Designing a minibinder for a Stenotrophomonas DUF2249 protein

Our target was a DUF2249 domain-containing protein from Stenotrophomonas.

The target sequence: MNTVTAPRLDLRGLPAPQPMERIIACLHTLPPGQRLVALTPMYPAPLLPMLEQMGFAWDAQTTTDGACLVVCHAADRHLLDAPPAP

The starting binder sequence: SDKWKMIKAELDKKRGEYYFEVIRNGKTYLFRLTSKGAVLLKSSDGEKGKVSISPIEMYTAWWDYQKRLRQ

Co-folded model of the target and the binder:
Amino acid sequence: MNTVTAPRLDLRGLPAPQPMERIIACLHTLPPGQRLVALTPMYPAPLLPMLEQMGFAWDAQTTTDGACLVVCHAADRHLLDAPPAP
Amino acid sequence: SDKWKMIKAELDKKRGEYYFEVIRNGKTYLFRLTSKGAVLLKSSDGEKGKVSISPIEMYTAWWDYQKRLRQ
Repeated sequence: MNTVTAPRLDLRGLPAPQPMERIIACLHTLPPGQRLVALTPMYPAPLLPMLEQMGFAWDAQTTTDGACLVVCHAADRHLLDAPPAP
Repeated sequence: SDKWKMIKAELDKKRGEYYFEVIRNGKTYLFRLTSKGAVLLKSSDGEKGKVSISPIEMYTAWWDYQKRLRQ
């Protein structure tokens, strides 16, 4: 059994559009079987359909500090069921 | 200014898609944001035009809008 270590980006200090740019850059190199966890300053509503178009599945939750976005390849959508590590 | 300014955002819960009203150069545009991109629904001057907004432009307008709501 392989444990996948999720990369984690804390983007809450960055101005637009940098959080979007950083997420997209990370996704270009995201290996199959891994997920990205990103903390964003605000719920990233306009990004979400773009992720789907790029072949990714996602889960986005509003938090007190912005939002927590989890992204993986569409084929790995089961990874969205695991809670992000603190 | 050439910048897009978002003035309204509304989630269509039935479709799971956002509608955004944005202003650029004194004209107002209504877009529906779909998985295939932003679709222009209406403009204040009736312009059928080939007006489009990029994902980065939409994200930035959204960001500025959300900041204004939280002030």

Every structure I'll describe was computed, and every effect on binding is an estimate from those models that has not been tested at the bench.

The first variant was Q66->V, in the binder's helix. Its status: predicted affinity diminished versus the starting design, which stayed our baseline, meaning the best design so far. Glutamine had rested against the target's M42, and so did valine. Nearby, the binder's K67 lost its contact with M42, while its W62 gained packing against the target's Y43. Valine branches close to the backbone and is a poorer helix former, which may have outweighed any benefit of a nonpolar partner for methionine.

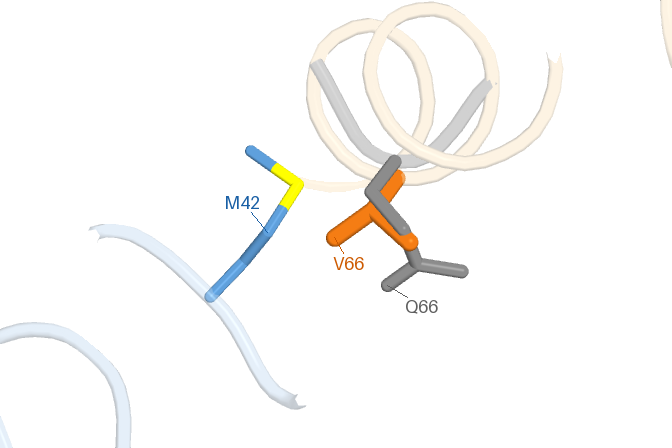
Q66->V beside the target's M42, with the old side chain in gray, the new one in orange and the target in blue. In every panel, a dashed line is a polar contact in that particular model; the text goes by what most predictions agree on, which may be fewer bonds.

Looking at I56->T + T60->V, both in the helix, the predicted binding verdict was favorable, and the pair entered the baseline. Position 56 kept its contact with the target's P17. At position 60, threonine had only grazed the target's A16 and P17, whereas valine settled against both. Trading a hydroxyl for a methyl group plausibly suited that nonpolar loop, but the mutations came together, so I can't credit either alone.

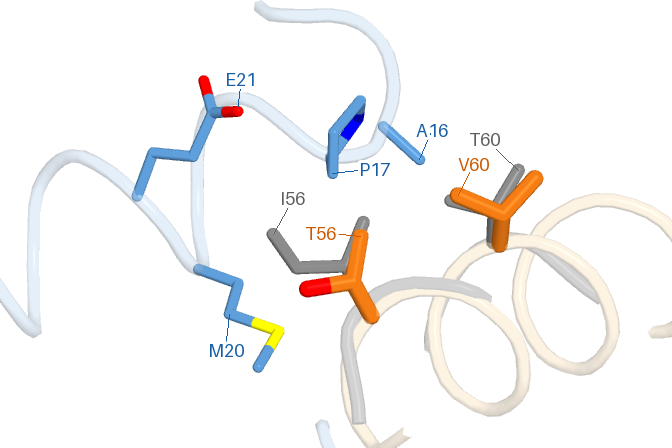
I56->T + T60->V, with the target's A16, P17, M20 and E21.

Here's my read on L33->R, in the binder's third strand: probably a loss in affinity, going by the model, so leucine stayed. It had lain against P46 and P49 in a target helix. Arginine still met P49, but exchanged the packing at P46 for a hydrogen bond to that residue's backbone. I suspect the bond was poor compensation for bringing a charge up against nonpolar proline rings.

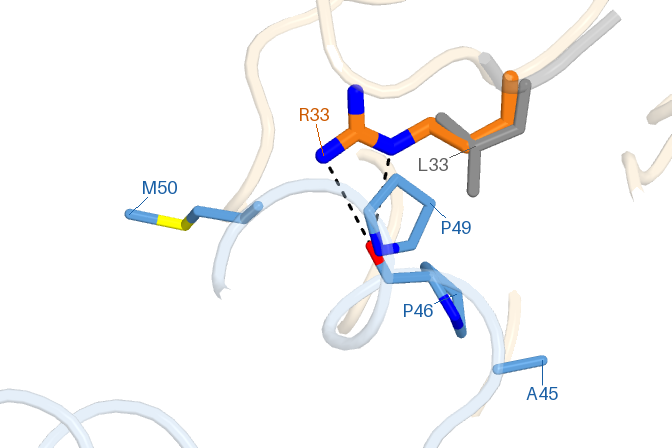
L33->R, with the target's A45, P46, P49 and M50.

T56->F, back in the helix, left us with what was predicted to be an equally good binder, and threonine was kept. Where threonine had touched the target's P17, the phenylalanine ring reached M20, E21 and I24 as well. You might expect that wider coverage to pay off, and the contacts don't tell us why it didn't.

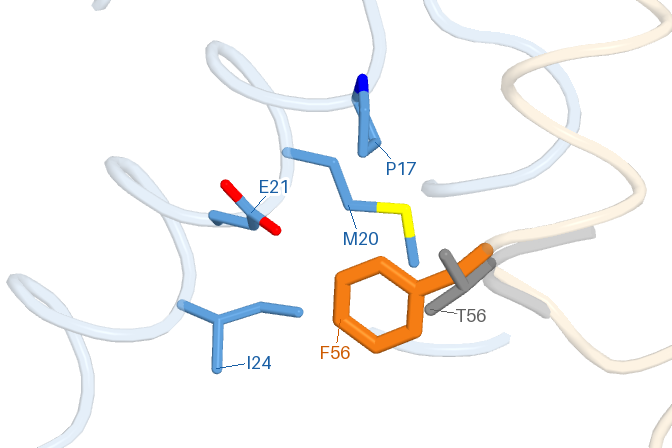
T56->F, with the target's P17, M20, E21 and I24.

Next came T34->Y, in a binder loop. Its status: predicted affinity retained from the baseline, which did not change. Tyrosine, like threonine, only brushed the target's P49. Elsewhere, the binder's L11 came up against the target's Y43 and A45, and the binder's K13 also met Y43, yet these additions brought no clear benefit.

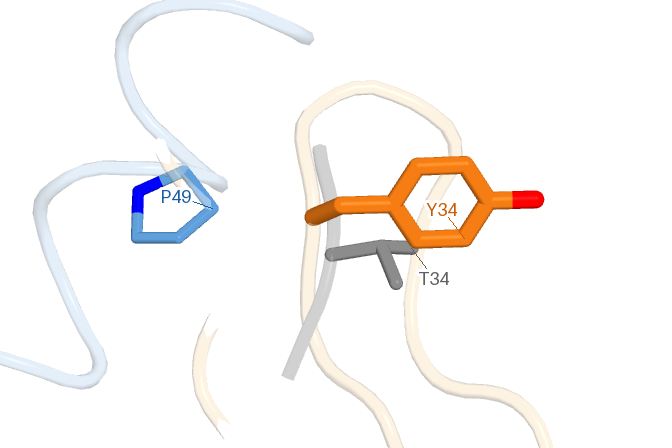
T34->Y, with the target's P49.

Looking at R70->L, near the end of the binder's helix, the computed binding verdict was neutral, and arginine stayed. It had formed a hydrogen bond to the backbone of the target's P41 and leaned on M42. Leucine gave up the bond and scarcely reached M42. I take that to suggest that these arginine contacts contributed little overall, perhaps because water competes well for an exposed hydrogen bond.

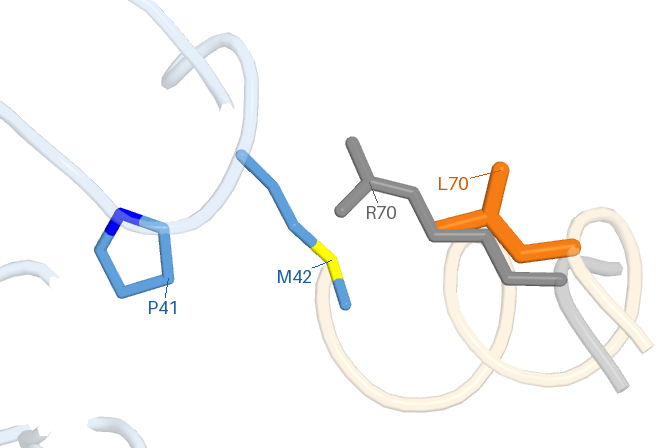
R70->L, with the target's P41 and M42.

My read on M58->R + Q66->R, both in the helix: probably a large loss in affinity, as modelled, and the pair was dropped. In the baseline, M58 had sat against the target's P46, and Q66 against its M42. With both arginines present, the binder could not be placed reliably on the target, so I have no new contacts to describe. Bulky charged groups may have been hard to accommodate on those nonpolar patches, though we can't say how the damage divided between them.

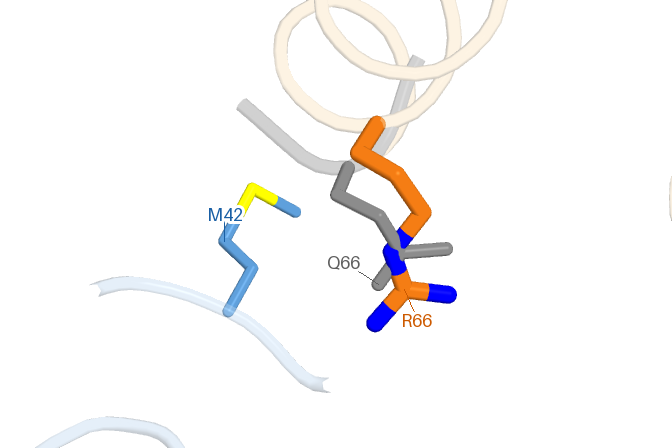
Q66->R, with the target's M42.

W63->F, also in the helix, left the design a stronger binder by prediction, and this became the baseline. Tryptophan had spread across the target's L14, P15, A16, P19, P41 and M42. Phenylalanine let go of L14 and P19 but still bridged the loop carrying P15 and A16 and the loop carrying P41 and M42. So the design improved while this side chain touched less. The smaller ring may have fitted more comfortably between the loops, although the contacts alone don't establish that.

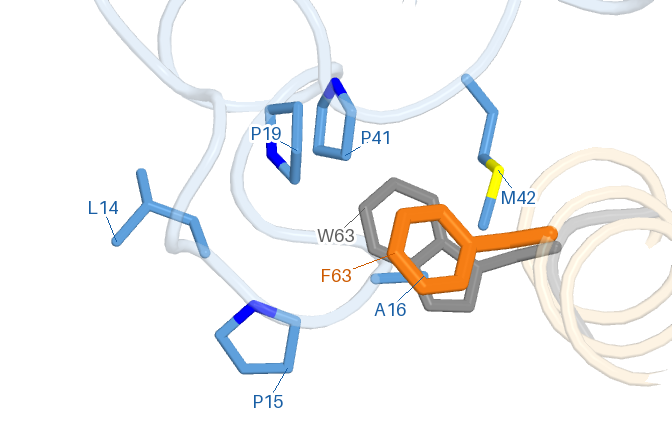
W63->F, with the target's L14, P15, A16, P19, P41 and M42.

The status of S35->K, in the loop after the binder's third strand: computed affinity held level with the baseline, so serine remained. Serine had only skimmed the target's P49, E52 and Q53, while lysine lay along E52 and formed a salt bridge with it. Meanwhile, the binder's F20 lost its packing against the target's P46, and its F63 came away from the target's P15. Those losses may have offset the bridge, or an exposed charge pair may simply have been worth little.

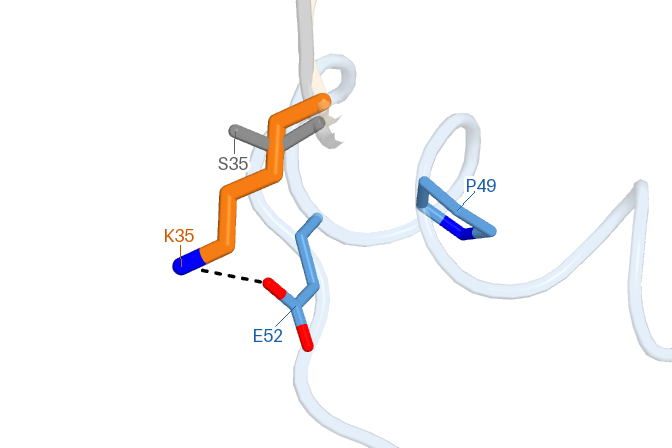
S35->K, with the target's P49 and E52.

Looking at T34->D, in the same loop, the predicted verdict on binding was favorable, and aspartate was carried forward. Like threonine, it hardly touched the target's P49. The new contacts were elsewhere, with the binder's L11 meeting the target's Y43 and A45, and its K13 meeting Y43. But remember that tyrosine at position 34 had brought those same contacts without a gain, so they can't by themselves explain this one. Aspartate often stabilizes turns and might have helped shape the loop, but that is conjecture.

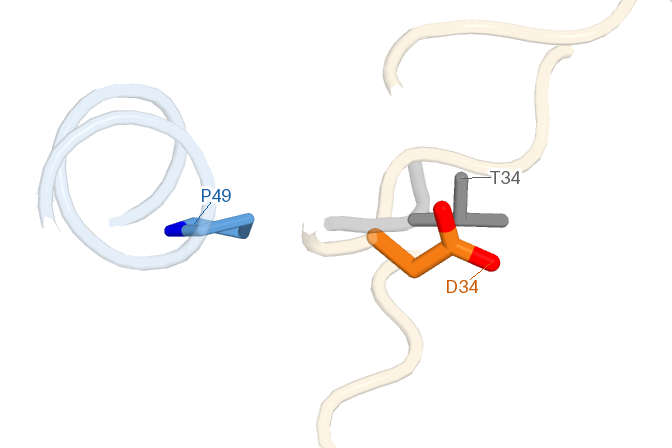
T34->D, with the target's P49.

Here's my read on S35->K, now with aspartate next door: probably no real difference in predicted affinity, and serine again stayed. In this baseline, serine had rested against the target's E52. Lysine made only glancing contact with P49, E52 and Q53, and formed no salt bridge. The mutation was therefore neutral both with and without the bridge, which argues against relying on it.

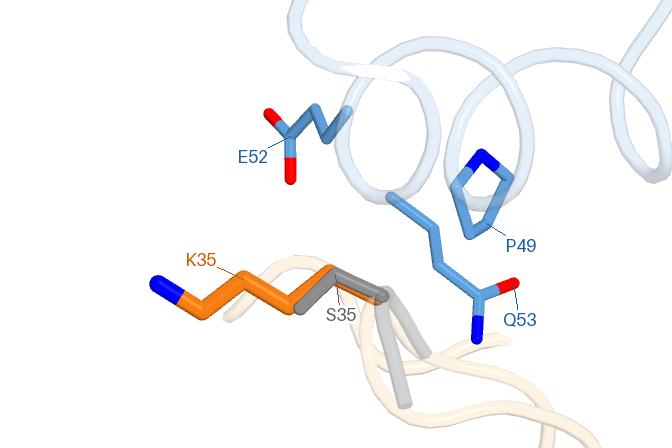
S35->K, with the target's P49, E52 and Q53.

K36->A, one step along the loop, left a binder expected to be just as good, and the baseline kept its lysine. Both side chains did no more than graze the target's Q53. Removing a charge and most of a side chain made little difference, as would fit a position on the fringe of the interface.

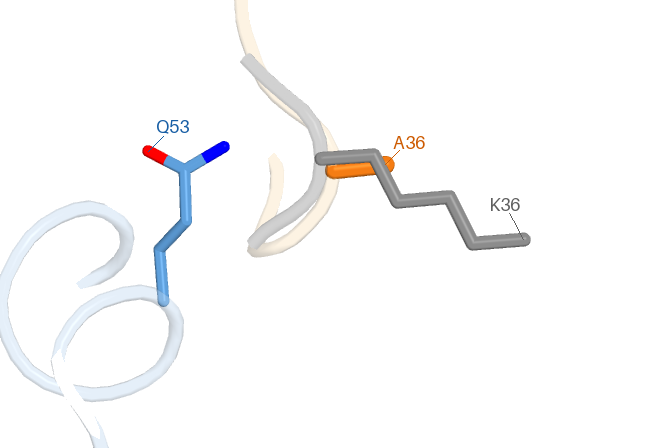
K36->A, with the target's Q53.

Then came V60->I + R70->L, both in the helix. Their status: modelled affinity retained, with neither mutation adopted. Valine had touched the target's A16 and P17, and the larger isoleucine kept only P17. Leucine at position 70 lost arginine's hydrogen bond to the target's P41 and its contact with M42, and found no lasting partner. Since R70->L had been neutral on an earlier baseline, the simplest reading is that both changes were tolerated.

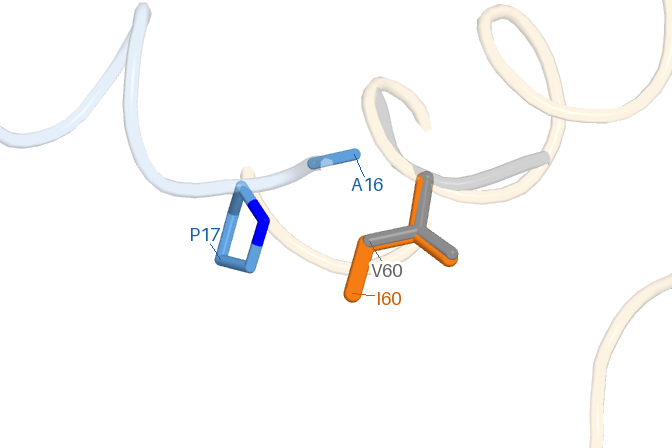
V60->I, with the target's A16 and P17.

Looking at L33->V + Y59->L, in the third strand and the helix respectively, the predicted binding verdict was strongly unfavorable, and the baseline stood. The shorter valine kept the target's P49 but lost P46. Tyrosine had spanned the target's A16, P17, M20 and P44, and of those, leucine held only M20, while picking up P46. Trimming both side chains probably loosened the nonpolar center of the interface. Neither mutation was tried alone, so their shares of the loss are unknown.

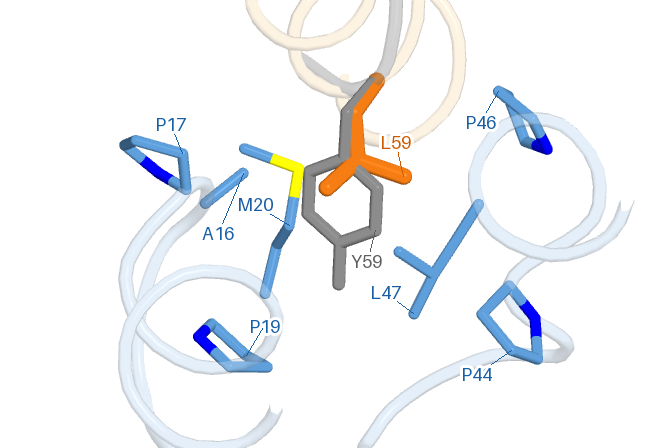
Y59->L, with the target's A16, P17, P19, M20, P44, P46 and L47.

My read on K67->F, in the helix: probably no real change in computed affinity, so lysine was kept. Both residues lay against the target's M42, and the variant also lost the contact between the binder's S35 and the target's E52. The hydrocarbon stem of lysine may already have offered that methionine as much as a ring could.

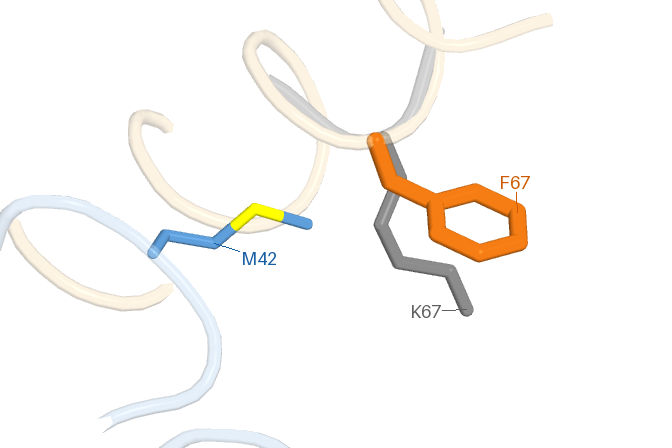
K67->F, with the target's M42.

F63->Y, a helical turn away, left the design an equally good binder in the prediction, and phenylalanine stayed. Both rings met the target's P15, A16, P41 and M42. The added hydroxyl apparently found room without contributing anything, which fits the idea that this site suited a single aromatic ring.

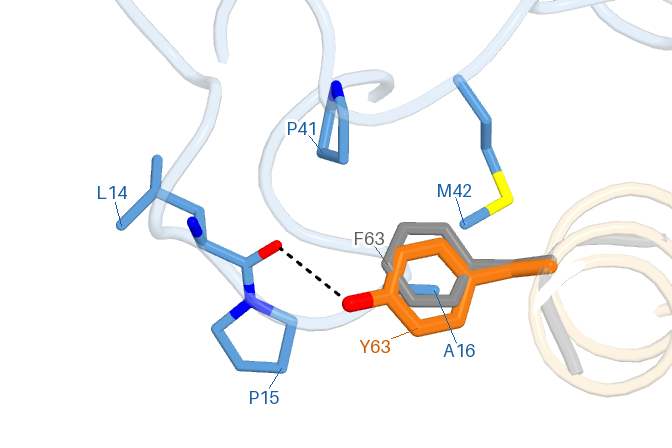
F63->Y, with the target's L14, P15, A16, P41 and M42.

The best design overall thus carried T34->D + I56->T + T60->V + W63->F. It was predicted to bind far better than the starting design, and its interface was modelled with confidence.

Its sequence: SDKWKMIKAELDKKRGEYYFEVIRNGKTYLFRLDSKGAVLLKSSDGEKGKVSISPTEMYVAWFDYQKRLRQ

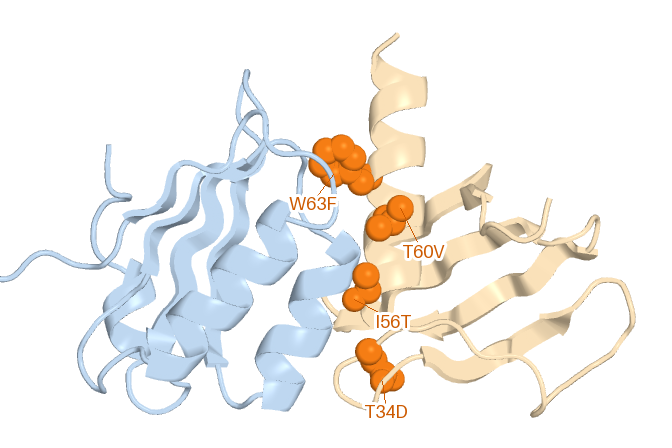
The whole final complex, with the target in pale blue, the binder in pale orange and the side chains that differ from the start as orange spheres.

So what does this target want from a binder? The predictions favored well-fitted nonpolar and aromatic side chains over its proline-rich surface. From the binder's helix, Y59 spanned the target's A16, P17, M20 and P44, while W62 covered the target's Y43, A45 and P46 and hydrogen-bonded to the Y43 backbone. The binder's Y18, F20, L33, P55 and M58 lined the target helix between A45 and M50, and its L11 and K13 reached the target's Y43. Several of these, including W62, were never varied, so their importance is inferred from contacts alone.

At binder position 63, the predictions favored phenylalanine over tryptophan, with tyrosine about as good as phenylalanine. They favored threonine at 56 together with valine at 60, facing the target's P17, and aspartate at loop position 34, for reasons the contacts left open. Binder positions 35, 36, 67 and 70 tolerated what was tried, and neither a salt bridge from 35 nor a large ring at 56 or 67 brought a gain.

What the predictions advised against was valine at binder position 66, arginine at 33, arginines together at 58 and 66, and shrinking L33 and Y59 at once. On this target, they favored keeping the prolines covered by uncharged side chains of a suitable size.